Student: The target is a bacterial WxL domain-containing protein. Its site is an exposed strand and the neighboring surface, where a 63-residue minibinder sits.

Target sequence: MKKLVVGTLALATLGMTIFNGSNAYAADKQEDTVVEYSVEGDYTLVIPEKVNLSSKNSTEMSVSTINRNLEPGKEVEIKLTTGLSADGEIELERTGSTSDKVTSSLKSNNNVVTVTDPVIGSFTGYALEETEVSKIEFGIPQGEKKAGSYQATLTFAAAYK

Starting binder: GIITLTKFSNPDDSIKIYDLEYNDKKYTVTIFYDEDEGRSVFIRGLEVPTDTIRAILKFLGLI

This is the structural model for those sequences.
Amino acid sequence: MKKLVVGTLALATLGMTIFNGSNAYAADKQEDTVVEYSVEGDYTLVIPEKVNLSSKNSTEMSVSTINRNLEPGKEVEIKLTTGLSADGEIELERTGSTSDKVTSSLKSNNNVVTVTDPVIGSFTGYALEETEVSKIEFGIPQGEKKAGSYQATLTFAAAYK
Amino acid sequence: GIITLTKFSNPDDSIKIYDLEYNDKKYTVTIFYDEDEGRSVFIRGLEVPTDTIRAILKFLGLI
């Protein structure tokens, strides 16, 4: 049955008999229902598949997020996990002659990226639109530049801090 | 343009990898699931403008 109604006001009068104190004869029993809703953290990291270095200028690579929705207090760090020597250099090997190499430097926000300081960016919060979260800079390749193609592979990882 | 799934693999329960073609370009999308932190999506491709990223995410049901 529902309190329906008719008469409206009779129902309002009944509400006025609410007890507020402890009483052995008329204790209120109340139970809570917890209503929950959750959204898991989410982000899309966009990393270029390939970067072509220049013999004349430094080269920038942009790393961006889209659809970023992190819980409060959560932070994601982006780290370069492989591809650097101990001196923070990238060794590009010549295809067909692996003893022939050139080197490039790696910077993030004007700081040299090293094995001991490999973080290239971080992000928090909410941003559905594409947002640059890191810009890394490759130095002009150095060394004996014999004809051919030179290649190195970098591995980036993103993880919650 | 039509997005085509060319390969799918899931090395374990927490990782899904999609190889896609769109407008004659190839893309790799890797999805990591963390039970405490949520979803991490990586898109790798030679040319990944915003509209392409959104089309890929929509095709995969991620947005």

Tutor: The binder's fourth strand pairs with target Gly41 through Glu49, and its helix lies against target Thr44, Val46 and Ile66. All structures and binding effects here are computed, and none has been measured.

Student: What does round 1's swap, I3K, do?

Tutor: It gives a predicted gain and becomes the incumbent, the design that further swaps build on. Neither residue at this first-strand position keeps hold of the target, so contacts don't explain why.

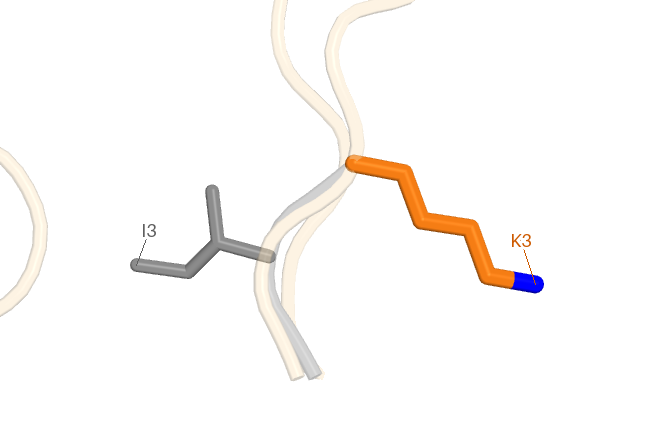
I3K, with the old binder overlaid on the new pose: old side chain gray, new orange, and no target residue (otherwise blue) near enough to draw. Throughout, dashed lines are the polar contacts of just the one model drawn; the discussion ignores those that don't recur across predictions.

Student: Round 2 tries L57K.

Tutor: That is a large predicted loss. Leucine on the helix rests against target Thr44, whereas the lysine variant has no reliable placement. A charge may fit poorly in these particular surroundings.

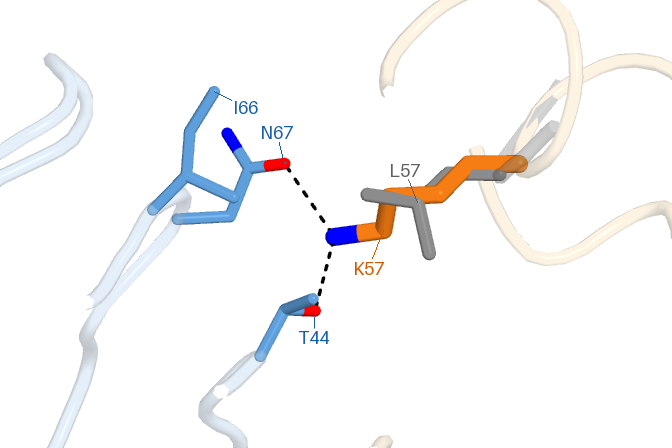
L57K beside target Thr44, Ile66 and Asn67.

Student: And E37L with I53N?

Tutor: A far poorer predicted binder, with no trustworthy pose. Binder Glu37 ordinarily meets target Tyr160, and binder Ile53 covers target Val46 and Ile66. Putting a polar group on that greasy patch could hurt, but neither swap is isolated.

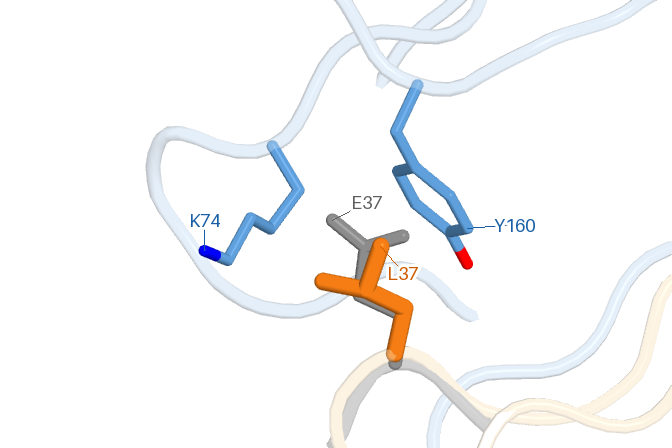
E37L beside target Lys74 and Tyr160.

Student: Round 4 combines K26H and S40A.

Tutor: The pair brings a predicted gain, and both stay. Binder position 26 still only grazes target Glu49. Alanine gives up serine's hydrogen bond to target Tyr43 but stays against it, while binder Tyr33 gains a hydrogen bond to target Glu40. The credit can't be divided.

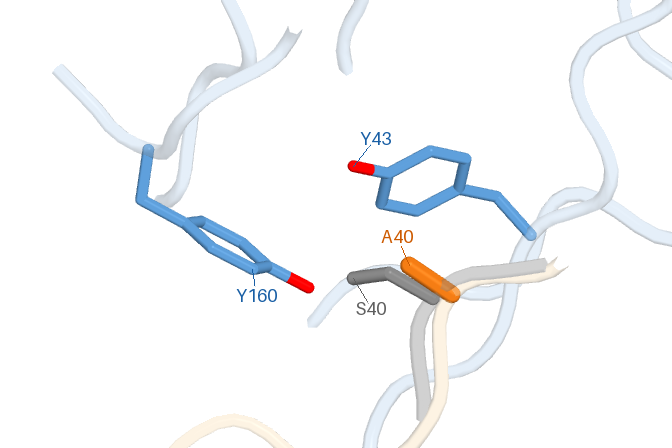
S40A beside target Tyr43 and Tyr160.

Student: What about V48I, in the loop before the helix?

Tutor: Predicted binding is essentially unchanged, so valine stays. Either side chain touches target Val46, and a new backbone bond from binder Gly45 to target Ile47 brings no evident benefit.

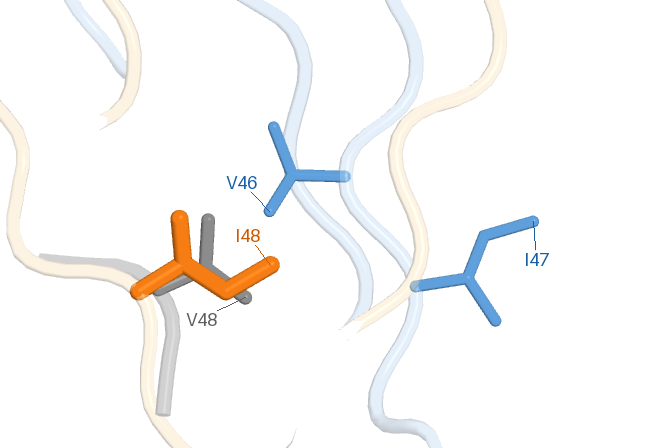
V48I beside target Val46 and Ile47.

Student: Round 6 puts V41D and I43T in the pairing strand.

Tutor: The predicted loss is large, and the pose is uncertain. Both original side chains lean on target Thr44 while their backbones bond to the target strand. Polar replacements, especially aspartate, which favors strands poorly, may disrupt that pairing.

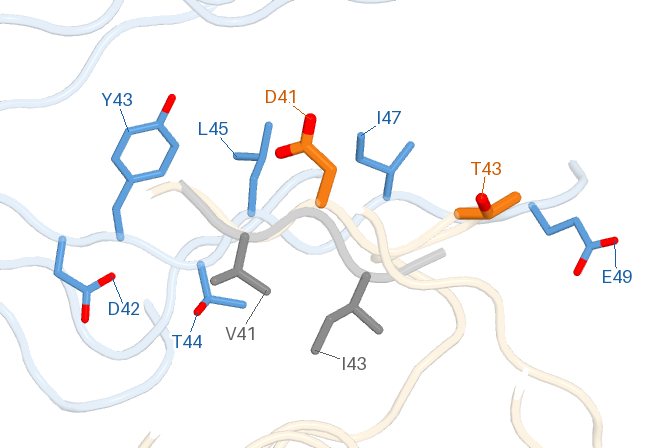
V41D and I43T overlaid on the earlier pose, near target Tyr43, Thr44 and Leu45.

Student: How do I43L and L57K fare together?

Tutor: They make a better predicted binder, the new incumbent. Binder Leu43 keeps the backbone bonds but leaves target Thr44, and binder Lys57 hydrogen-bonds to target Thr44 and Asn67. Given round 2, lysine's effect seems to depend on context. Leucine may make room for it, though K26H and S40A are now present too.

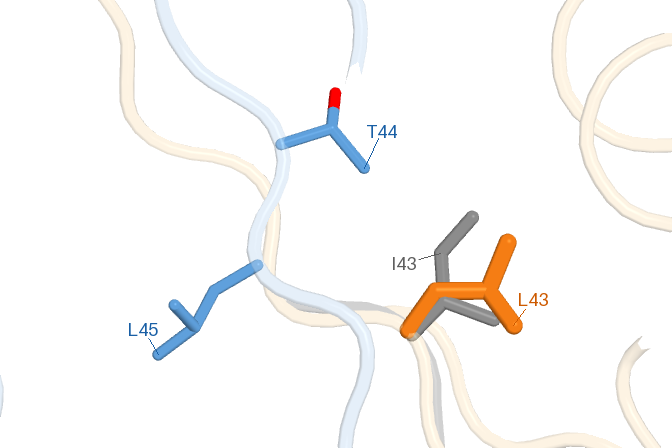
I43L beside target Thr44 and Leu45.

Student: Round 8 is V48Y with G61D.

Tutor: A predicted gain, so both carry forward. Binder Tyr48 retains valine's contact with target Val46 and also reaches target Ile47, hydrogen-bonding to its backbone. Binder Arg44 gains a salt bridge to target Glu49, though some polar helix contacts disappear. Position 61 has no lasting contact either way, making tyrosine the likelier, but unproven, cause.

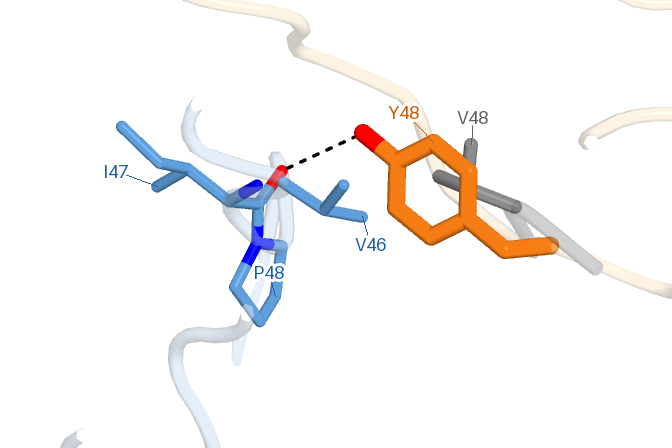
V48Y beside target Val46, Ile47 and Pro48.

Student: What does F42Y change?

Tutor: Little in predicted binding, so phenylalanine remains. Both rings lie on target Leu45, Ile47 and Ala157. Tyrosine trades packing against target Ala158 for a hydrogen bond to its backbone, apparently an even exchange.

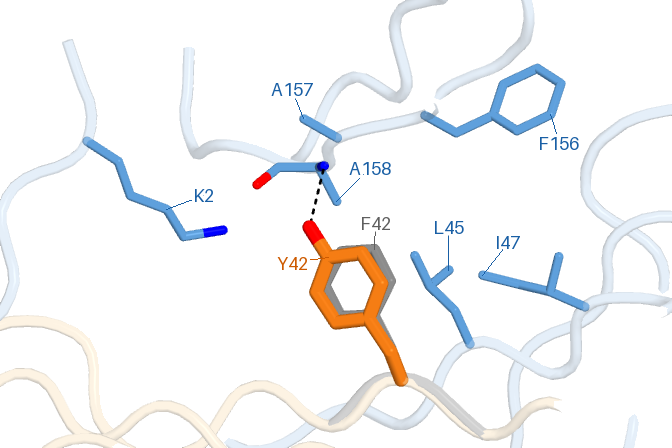
F42Y beside target Leu45, Ile47, Ala157 and Ala158.

Student: Round 10 pairs F42Y with E37D.

Tutor: The prediction is again level, and neither is kept. Binder Asp37 stays against target Tyr160 and adds a salt bridge to target Lys74. Meanwhile the ring leaves target Ile47 and binder Arg44 loses target Glu49, so the changes may cancel.

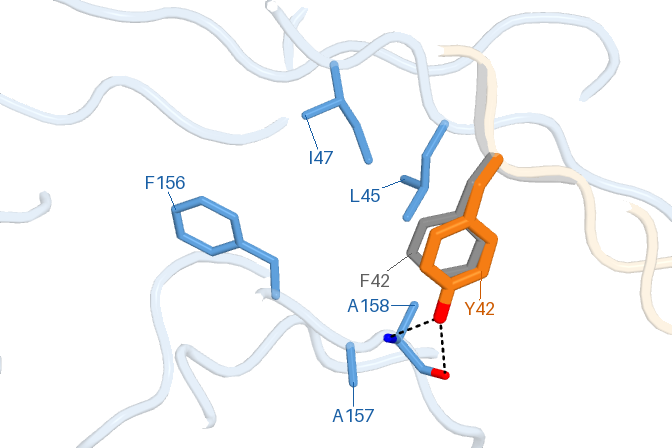
F42Y near target Leu45, Phe156 and Ala158.

Student: And R39N with F42L?

Tutor: That produces a large predicted loss. Binder Arg39 makes backbone bonds to target Gly41 and Tyr43 and a salt bridge to target Asp42; asparagine sustains none of them. The smaller leucine no longer reaches target Ala157 or Ala158. Either swap could be responsible.

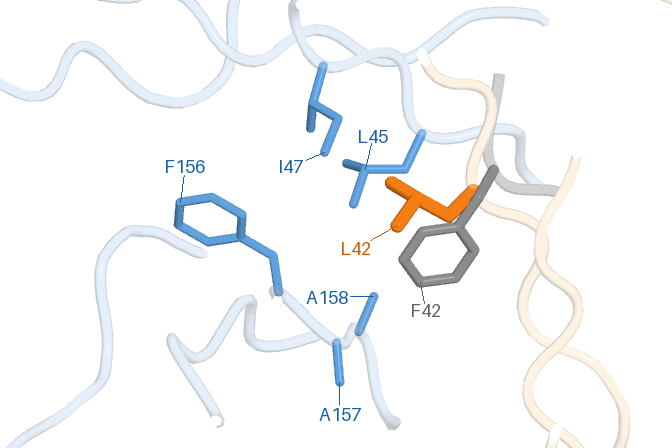
F42L beside target Leu45, Ile47 and Ala158.

Student: Round 12 tries R39I alone.

Tutor: It is a far poorer predicted binder. The backbone bonds survive, but contact with target Asp42 vanishes, and binder Tyr33 lets go of target Glu40. This suggests that arginine's side chain matters beyond strand pairing.

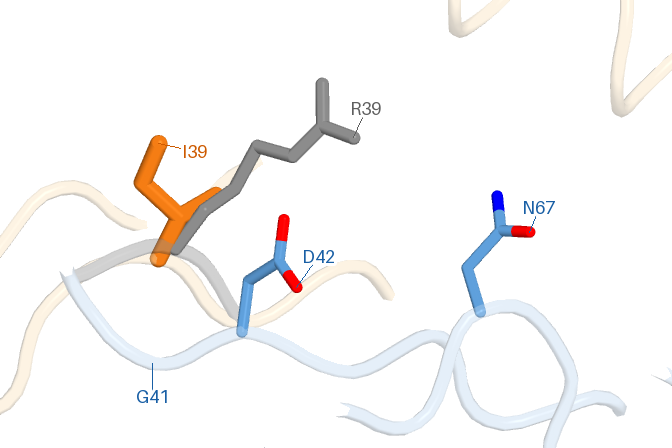
R39I beside target Gly41, Asp42 and Asn67.

Student: What happens with G38D and R39Y?

Tutor: A large predicted loss follows, without a dependable pose. Tyrosine cannot replace arginine's charge at target Asp42. Binder Gly38 skims target Glu40, so aspartate there might also be repelled.

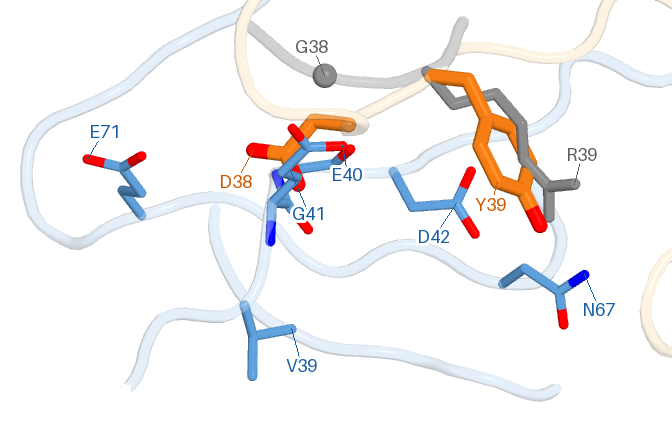
G38D and R39Y overlaid on the earlier pose, near target Glu40, Gly41 and Asp42.

Student: Round 14 is E37N with R39K.

Tutor: This is a poorer predicted binder. Lysine preserves the bridge to target Asp42, and asparagine hydrogen-bonds to target Lys74, but binder Tyr33 and Leu60 lose target Glu40 and Thr44, respectively. Keeping the positive charge may soften the loss, though the two swaps can't be separated.

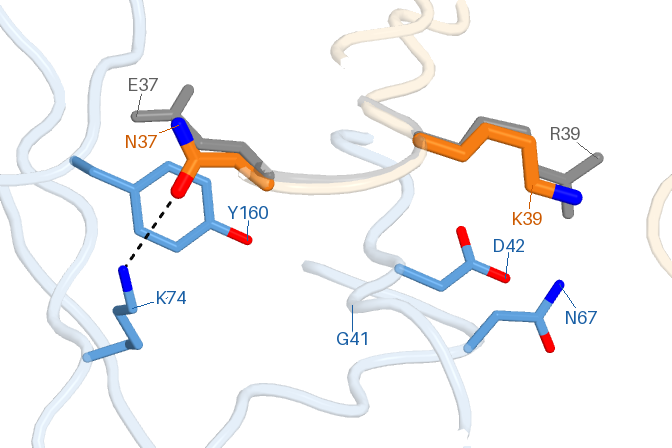
E37N and R39K near target Asp42, Lys74 and Tyr160.

Student: How about Y48Q?

Tutor: The swap causes a large predicted loss. Glutamine still touches target Val46 and bonds to the backbone of target Ile47, but no longer packs against that residue, and binder Gly45 loses its bond there. The ring's bulk seems to supply something a hydrogen bond cannot.

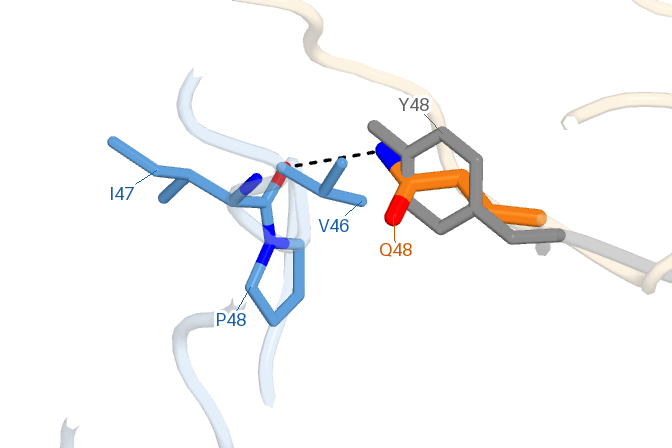
Y48Q beside target Val46, Ile47 and Pro48.

Student: Round 16 combines R39M and Y48L.

Tutor: Together they give a far poorer predicted binder. Methionine touches target Asp42 without the salt bridge or arginine's backbone bonds. Leucine meets target Val46 and Pro48 but misses Ile47, and binder Lys57 loses target Leu128 and Glu129. Both swaps plausibly contribute.

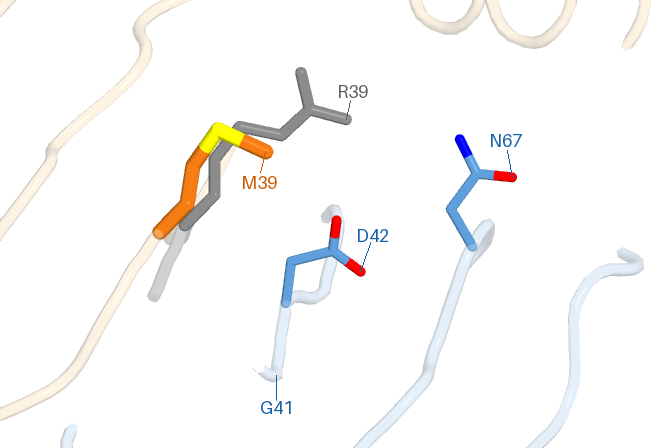
R39M beside target Gly41, Asp42 and Asn67.

Student: And F42Y with L43A?

Tutor: Another large predicted loss. Alanine keeps its backbone bonds but loses leucine's contact with target Val46. The ring leaves target Leu45, Ile47 and Ala157, and binder Gly45 and Tyr48 lose their bonds to target Ile47. Since F42Y alone is neutral, L43A is the likely cause, perhaps by removing support beneath the strand.

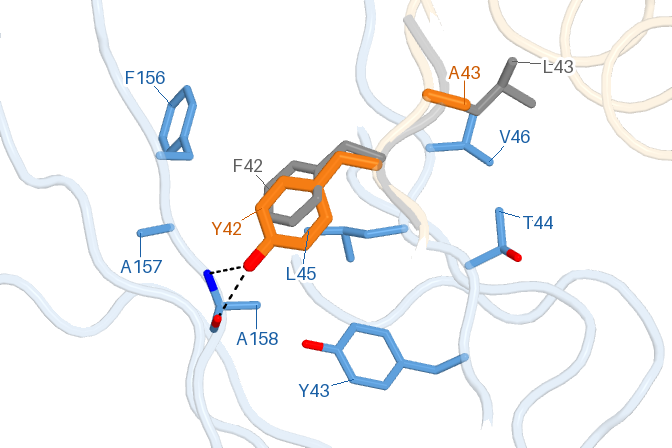
F42Y and L43A near target Leu45, Val46 and Ala158.

Student: Round 18 brings E37D and L46P.

Tutor: Predicted binding holds about steady, and the incumbent stands. Aspartate again bridges to target Lys74. In the loop, proline keeps leucine's contact with target Glu49 but not Lys50, and binder Tyr33 loses target Glu40, possibly offsetting the bridge.

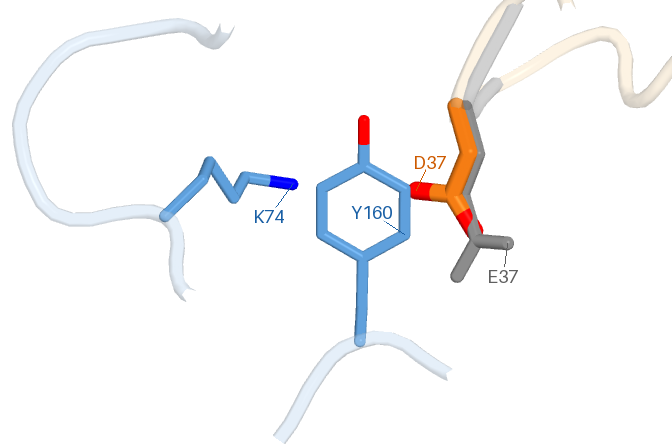
E37D beside target Lys74 and Tyr160.

Student: What do E35H and G45I do?

Tutor: They yield a far poorer predicted binder. Binder position 35 only brushes target Glu40 either way. Isoleucine keeps glycine's backbone bonds and adds contact with target Val46, but binder Tyr48 shifts from target Ile47 toward Glu130. Crowding of the tyrosine is plausible, although G45I isn't tried alone.

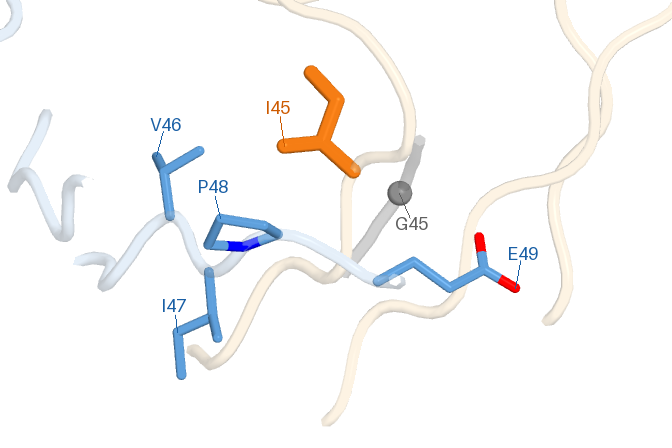
G45I beside target Val46, Ile47, Pro48 and Glu49.

Student: Which design is best overall?

Tutor: The incumbent from round 8, a far better predicted binder than the start. It carries I3K, K26H, S40A, I43L, V48Y, L57K and G61D.

Final binder: GIKTLTKFSNPDDSIKIYDLEYNDKHYTVTIFYDEDEGRAVFLRGLEYPTDTIRAIKKFLDLI

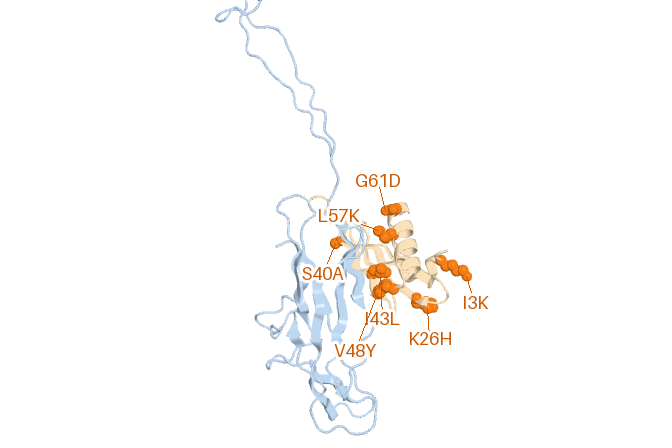
The final complex, with the target pale blue, the binder pale orange and side chains that differ from the start as orange spheres.

Student: So what does this target want from a binder?

Tutor: The predictions favor a strand paired along target Gly41 to Glu49, with charges near its ends and nonpolar side chains between. On the binder, that means Arg39 facing target Asp42, Val41 against target Thr44, an aromatic ring at 42 over target Leu45, and a leucine-sized residue at 43. Beyond the strand, they favor binder Tyr48 covering target Val46 and Ile47, with binder Ile53 against target Val46 and Ile66. Binder Lys57 can reach target Glu129, but appears to need suitable neighbors.

They argue against removing the positive charge at binder position 39, shrinking 43 or giving up the ring at 48. Polar residues at 41, 43 and 53 and bulk at 45 also look risky, though that evidence comes only from paired swaps.